Engineer: What are we binding here?

Analyst: The target is an NYN domain-containing protein from the mountain pine beetle, Dendroctonus ponderosae, and the sequence may cover just one domain of it. The binder is a helical miniprotein of 65 residues.

Engineer: These are the two chains we start from.
Target: MDCGKGSSVCLVGDNLDYVLFKLAIEAASRGRRVWFISVKPLEKVPPEIEPPCKQILQLITFIYLSDFARLMRHLNGIHKWKHLPSVVVVKGFDAYCDQSGCGLSSRGAAFLMATLLDCLRFLGKKQACSSVLVISCSKSALSQAAPADSVKVLVDMYLDFFFPPVEDSAGLLERIKALDLLN
Starting binder: MFFFFSSEEFKEKQPRLLKVLLKNPKLFEEQIEWLKESGKHSEAYERVKDIYDYLKEYKEKIEEN

Predicted complex (target, then binder):
């Protein structure tokens, strides 16, 4: 069994905070360190979520990285961190790849996906565990602007699992948990 | 690698990836070339290259039958 193999999930939707926070808390409750990366500081936890205890919460590192360059610098420096995560959440992957709001850069998306895969393998090998990546994209990332469907194609090429937009957040969470990636 | 291509997650995406290979093979080939030339994305290169090679072989088998 290749215990160093990572798993990756792409979620699409405009209101995924509940799912992302629940996944981070679930991972932390199993003793996994989590990096929760977002473009903007998180203002508050969704009210539907029972606050976790201090021991769980301290395993989740909330990292604000305002743009693509800062995110890439953080990821490229991963080997320098003393306390490495085994789960990485990137909220707003498409926002990182959309330069100046002029449209999502498919080259940028490929660079970030490739870098995240390298990090995932590094994390798994260093910690002898099955590392996990979760990225989220807004619905607009699926827009049919040219080149059409490029984000979905890149997800199919680079990542393991894709979940399209759904209104039922609890159902989505159950489907992701059924993949059993956090063991 | 054979185990990966028989997995449920790959089987679900295989028809979409095959369609990309048939309609616009340059999208695959440009990703592979870029990843190879970068010299530092070995995990991504191996993954995308293996998918491309598998799908080309699969396509050839279908065309022979």

Analyst: The site is mostly two target helices. One offers Ala110, Phe111, Ala114, Thr115, Leu117, Asp118 and Arg121. The other runs from Lys152 to Tyr158, then leads into Leu159, Asp160 and Phe161. So there are greasy patches, with acidic and basic residues around them. Every structure and every binding outcome we discuss is computed, not measured, and any of them may be mistaken.

Engineer: First swap: Leu27Ile, in the binder's third helix. Would you keep the variant or drop it?

Analyst: Either way; predicted binding doesn't shift. Leu27 lies against the target's Val153 and Met157, while Ile27 keeps only a faint touch on Met157. The two side chains are equally greasy and alike in size, which probably explains the small effect. The working design stays as it is, with Leu27.

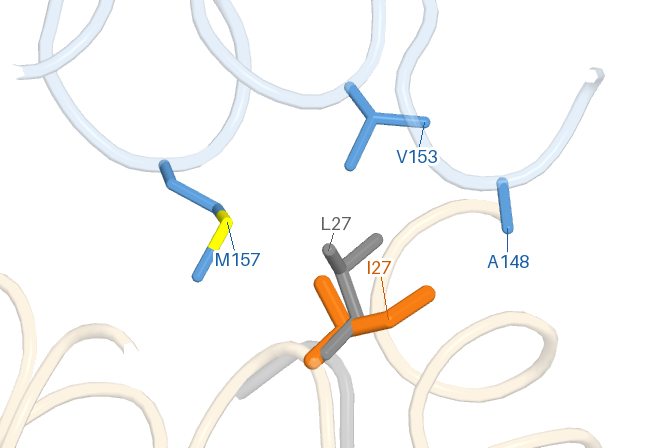
Close-up of Leu27Ile, with the old side chain in gray, the new one in orange and the target's Ala148, Val153 and Met157 in blue. Throughout, dashed lines are the polar contacts of just the one model drawn; a bond that most other predictions lack is treated as absent in the text.

Engineer: Next, Lys40Asp, in the loop before the binder's last helix. Would it help or hurt the interaction with the target?

Analyst: Hurt, by the prediction. Lys40 only grazes the target's Asp118, and so does Asp40, but the modelled pose shifts: Leu27 loses Val153 and Val48 loses Met157. A likely factor is charge, since the swap puts a negative side chain near a negative target residue. We keep Lys40.

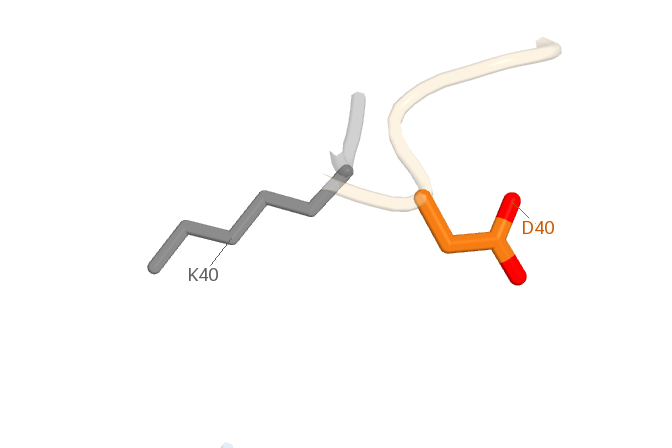
Close-up of Lys40Asp, where no target residue is close enough to be drawn.

Engineer: Now Arg47Pro, in the binder's fourth helix. Judge the variant: does binding to the target drop?

Analyst: Yes, it is predicted to drop a long way. Arg47 forms a salt bridge with the target's Asp160 and hydrogen-bonds to the backbone of Met157, Tyr158 and Leu159. With Pro47, the model can't settle on a binding pose it trusts. Proline has no charge to offer Asp160 and also tends to disrupt helices, so either loss could be to blame. Arg47 stays.

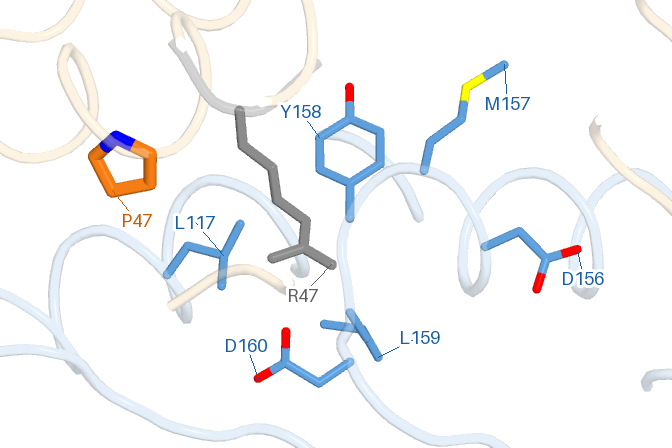
Close-up of Arg47Pro, laid onto the earlier design's pose, with the target's Leu117, Asp156, Met157, Tyr158, Leu159 and Asp160.

Engineer: Then His41Phe, in the same loop as Lys40. Which better describes the variant: a stronger binder than the working design, or a weaker one?

Analyst: A stronger binder, by the prediction. His41 rests on the target's Ala114 and Thr115 and hydrogen-bonds to Asp118. Phe41 gives up that hydrogen bond, keeps Ala114 and Thr115, and adds Phe111. The likely gain is a greasy aromatic ring on a largely nonpolar patch. This swap is carried forward, so the working design now has Phe41.

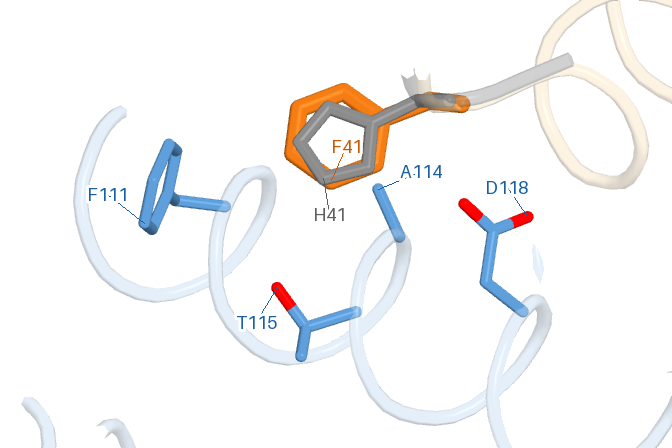
Close-up of His41Phe, with the target's Phe111, Ala114, Thr115 and Asp118.

Engineer: On that design, Gln31Glu, in the third helix. Would you expect it to loosen this binder's hold on the target?

Analyst: Yes, it is expected to loosen it severely. Gln31 packs against the target's Leu154 and hydrogen-bonds to Tyr158. Glu31 leaves the model without a dependable pose. The two side chains are nearly the same size, so the added negative charge is the likely culprit. Gln31 stays.

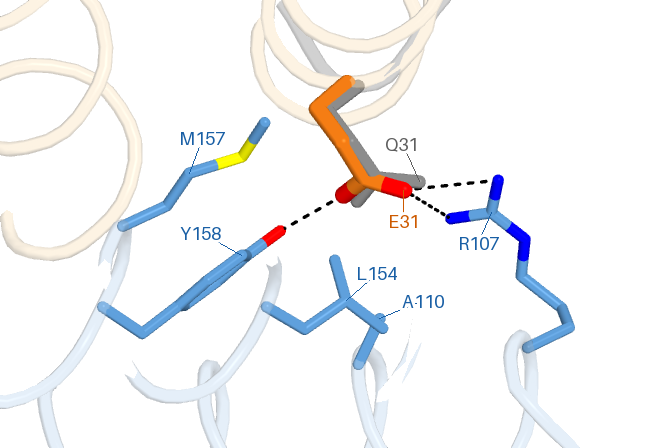
Close-up of Gln31Glu, with the target's Arg107, Ala110, Leu154, Met157 and Tyr158.

Engineer: Ser42Glu, at the start of the fourth helix. Would you keep the variant or drop it?

Analyst: Drop it; predicted binding suffers badly. Ser42 makes only slight contact with the target's Asp118, yet with Glu42 no pose holds up in the model. A larger, negative side chain close to Asp118 is probably unwelcome, though so light a contact doesn't fully account for so large a loss. Ser42 remains.

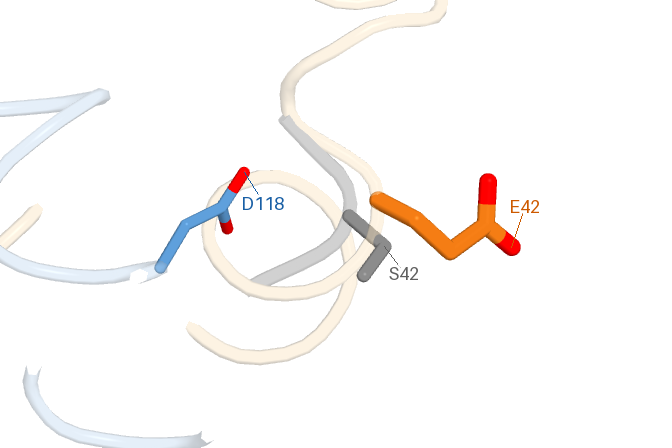
Close-up of Ser42Glu, laid onto the earlier design's pose, with the target's Asp118.

Engineer: Val48Ile, further along that helix. Would it help or hurt the interaction with the target?

Analyst: Neither, really; the prediction is level. Val48 sits against the target's Met157 and Tyr158, and Ile48 does the same. One more carbon on a greasy side chain seems to change little here. The working design keeps Val48.

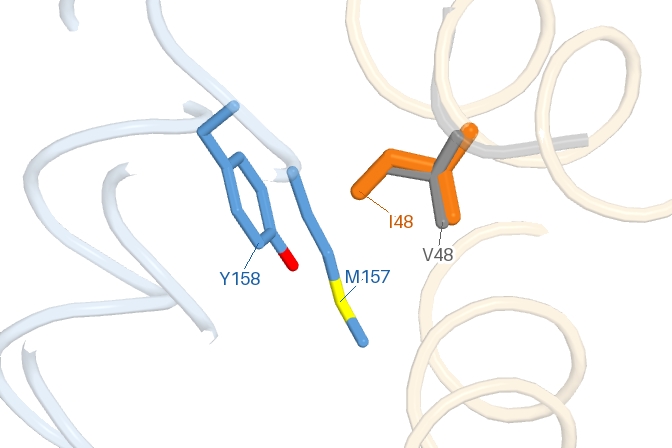
Close-up of Val48Ile, with the target's Met157 and Tyr158.

Engineer: Leu35Ala, in the third helix. Judge the variant: does binding to the target drop?

Analyst: Yes, and the predicted drop is large. Leu35 packs against the target's Tyr158, and once it is cut back to Ala35 the model finds no pose it can stand behind. Alanine is probably too small to cover that ring. Leu35 stays.

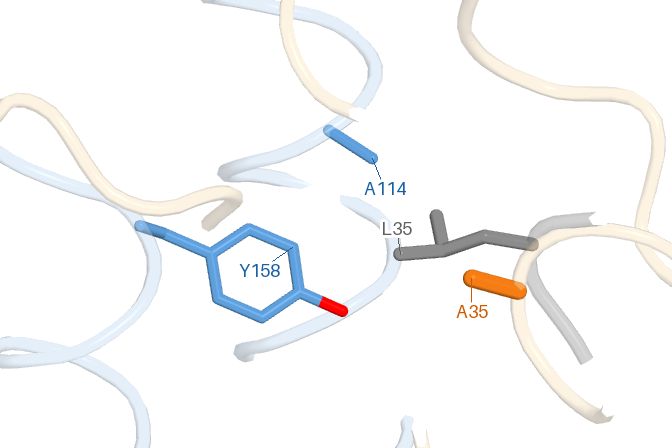
Close-up of Leu35Ala, laid onto the earlier design's pose, with the target's Ala114 and Tyr158.

Engineer: Back to the loop, with Phe41Asn. Which better describes the variant: a stronger binder than the working design, or a weaker one?

Analyst: A much weaker one, by the prediction. Phe41 covers the target's Phe111, Ala114 and Thr115, and Asn41 leaves the pose unresolved. Asparagine is small and polar, a poor match for that nonpolar patch, which fits with Phe41 outdoing His41 earlier. Phe41 stays.

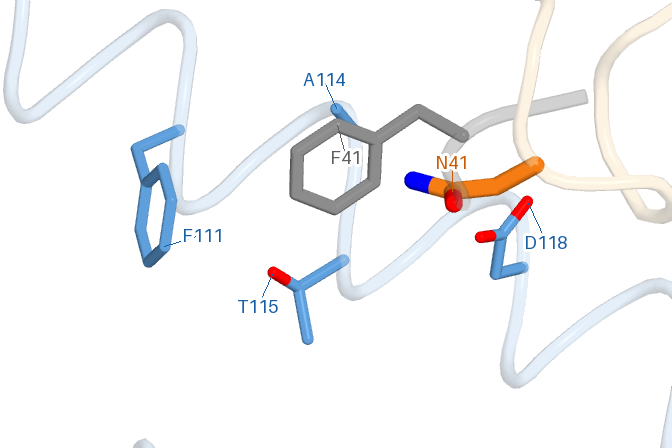
Close-up of Phe41Asn, laid onto the earlier design's pose, with the target's Phe111, Ala114, Thr115 and Asp118.

Engineer: Glu9Tyr, in the loop near the binder's start. Would you expect it to loosen this binder's hold on the target?

Analyst: No, the hold is predicted to be unchanged. Glu9 lies against the target's Phe161; Tyr9 keeps that contact and reaches Leu179 as well. The extra contact doesn't show up as a gain, and the contacts don't say why. Glu9 stays in the working design.

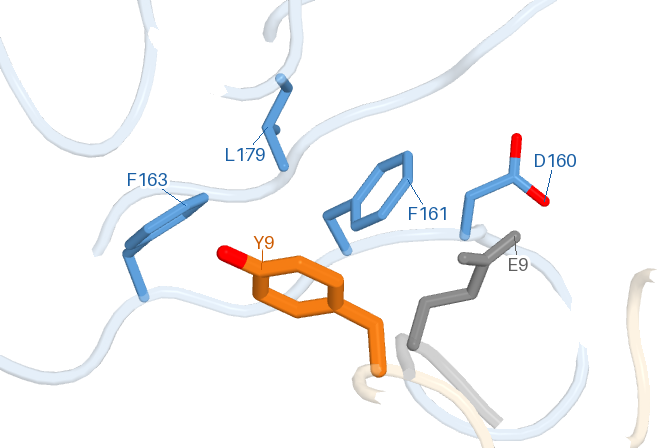
Close-up of Glu9Tyr, with the target's Asp160, Phe161, Phe163 and Leu179.

Engineer: Gln31 again, this time Gln31Asn. Would you keep the variant or drop it?

Analyst: Drop it; binding is predicted to suffer badly. Gln31 is the residue on the target's Leu154 and Tyr158, and Asn31 gives no pose the model trusts. Asparagine has the same amide group on a shorter side chain, so reach probably matters here, just as charge seemed to with Glu31. Gln31 stays.

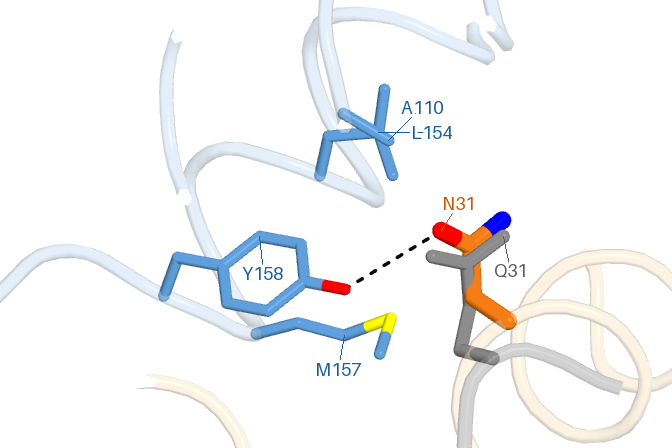
Close-up of Gln31Asn, with the target's Ala110, Leu154, Met157 and Tyr158.

Engineer: Arg16His, in the second helix. Would it help or hurt the interaction with the target?

Analyst: Hurt, by the prediction. Arg16 forms a salt bridge with the target's Asp156, despite sitting near the like-charged Lys152. His16 packs on Lys152 and Val153 instead. Elsewhere Gln31 gains Met157, while Leu27 loses Val153 and Trp34 loses Arg107. Losing the salt bridge is the likeliest cause. Arg16 stays.

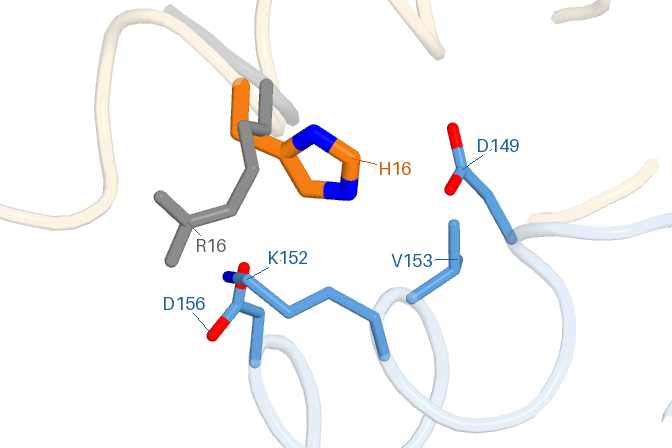
Close-up of Arg16His, with the target's Asp149, Lys152, Val153 and Asp156.

Engineer: Ala44Phe, in the fourth helix. Judge the variant: does binding to the target drop?

Analyst: Yes, the predicted drop is large. Ala44 nestles against the target's Ala114 and Tyr158, and with Phe44 the model offers no reliable pose. The ring is probably too big for a spot that alanine already fills. Ala44 stays.

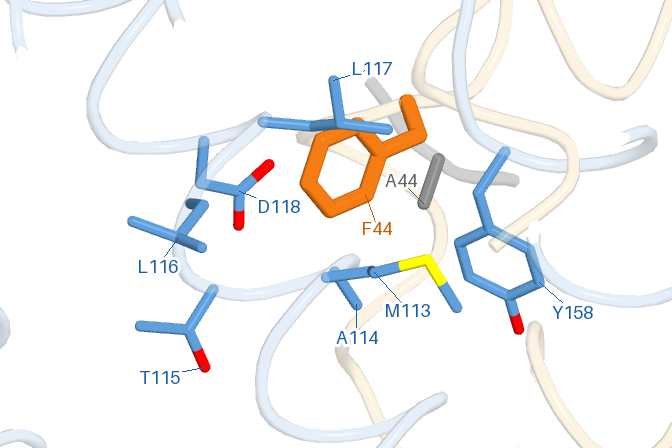
Close-up of Ala44Phe, laid onto the earlier design's pose, with the target's Met113, Ala114, Thr115, Leu116, Leu117, Asp118 and Tyr158.

Engineer: Lys13Ser, in the second helix. Which better describes the variant: a stronger binder than the working design, or a weaker one?

Analyst: A far weaker one, as modelled. Lys13 packs on the target's Asp156 and hydrogen-bonds to the backbone of Asp156 and Leu159. With Ser13 the pose is lost. Serine is short and uncharged, so it probably can't replace those contacts. Lys13 stays.

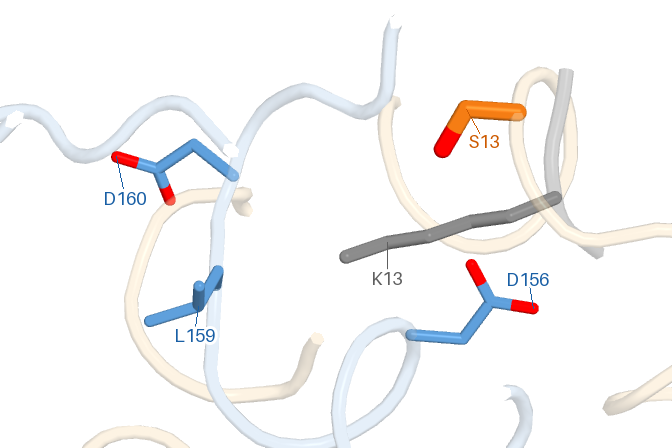
Close-up of Lys13Ser, laid onto the earlier design's pose, with the target's Asp156, Leu159 and Asp160.

Engineer: Leu17Tyr, one turn along from Lys13. Would you expect it to loosen this binder's hold on the target?

Analyst: Yes, it is predicted to loosen it greatly, though the contacts alone wouldn't suggest so. Leu17 packs on the target's Asp156. Tyr17 packs on Asp156 and Met157 and hydrogen-bonds to the backbone of Asp156, Met157 and Leu159. Around it, Lys13 trades its Asp156 contacts for a salt bridge with Asp160, and Arg16 now packs on Asp156. That looks like a richer interface, and nothing in it explains the loss. Leu17 stays.

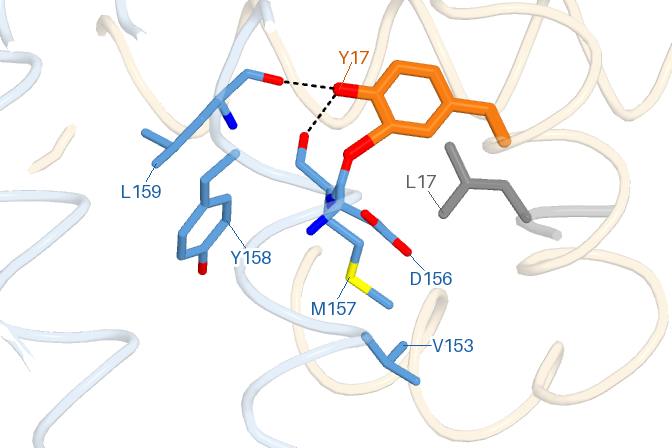
Close-up of Leu17Tyr, with the target's Val153, Asp156, Met157, Tyr158 and Leu159.

Engineer: Ala44 once more, as Ala44Val. Would you keep the variant or drop it?

Analyst: Drop it; predicted binding falls sharply. Ala44 has the same neighbors as before, the target's Ala114 and Tyr158, and Val44 again yields no trustworthy pose. Valine is only modestly larger, so alongside Phe44 this suggests there is little spare room. Ala44 stays.

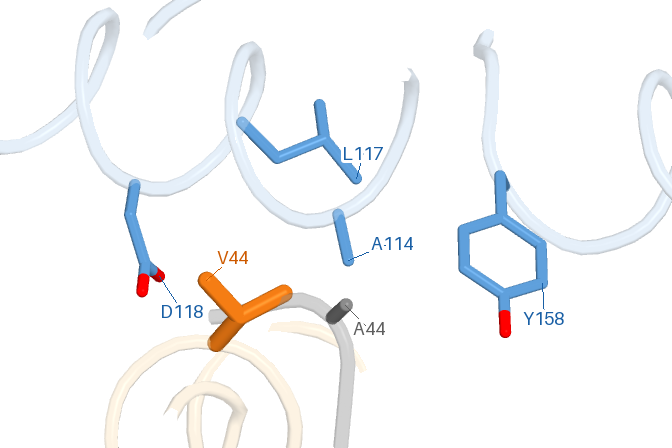
Close-up of Ala44Val, laid onto the earlier design's pose, with the target's Ala114, Leu117, Asp118 and Tyr158.

Engineer: And Glu9Lys, at the loop position where we tried tyrosine. Would it help or hurt the interaction with the target?

Analyst: Help, by the prediction. Glu9 only packs on the target's Phe161. Lys9 keeps that contact, forms a salt bridge with Asp160, and hydrogen-bonds to Ser7 and to the backbone of Gly6. Leu27 loses Val153 along the way. The likely reason for the gain is a positive charge meeting the negative Asp160, which neither Glu9 nor Tyr9 can supply. This swap is carried forward.

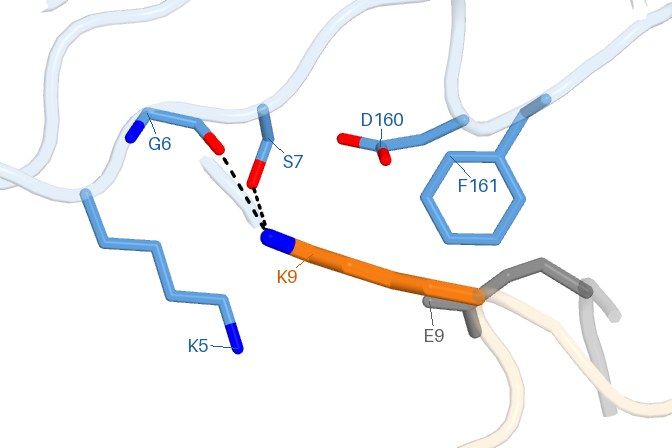
Close-up of Glu9Lys, with the target's Lys5, Gly6, Ser7, Asp160 and Phe161.

Engineer: So where does that leave us?

Analyst: With this as the best design overall. It differs from the start by His41Phe and Glu9Lys, and is predicted to bind far better than the start does.
Final binder: MFFFFSSEKFKEKQPRLLKVLLKNPKLFEEQIEWLKESGKFSEAYERVKDIYDYLKEYKEKIEEN

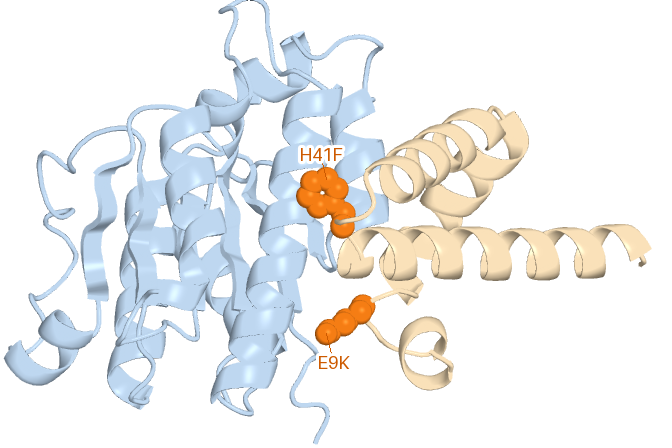
The whole final complex, with the target in pale blue, the binder in pale orange and the side chains that differ from the start as orange spheres.

Engineer: What does this target want from a binder, then?

Analyst: The predictions favor positive side chains around the target's Asp156 and Asp160: Lys9, Lys13, Arg16 and Arg47. Replacing any of the last three costs predicted binding, though with Arg47 only proline was tried, so lost charge and a disturbed helix can't be told apart.

They also favor a greasy aromatic at position 41, over the target's Phe111, Ala114 and Thr115. Phenylalanine does better there than histidine, and asparagine does far worse. Tyr158 wants a full-sized greasy partner in Leu35, and a glutamine at position 31, where neither a charged side chain of similar size nor a shorter amide will do.

Engineer: And what should a designer avoid?

Analyst: Bulk at position 44, where both valine and phenylalanine fail in the model, and negative charge near the target's Asp118, judging by Asp40 and Glu42. Leu17 is best left alone, since tyrosine fares badly there for reasons the contacts don't show. Positions 27 and 48 look more forgiving, as isoleucine is level with the original at each. Trp34 and Phe28 also cover greasy target surface in the final model, but no swap tests them, so their importance remains a guess.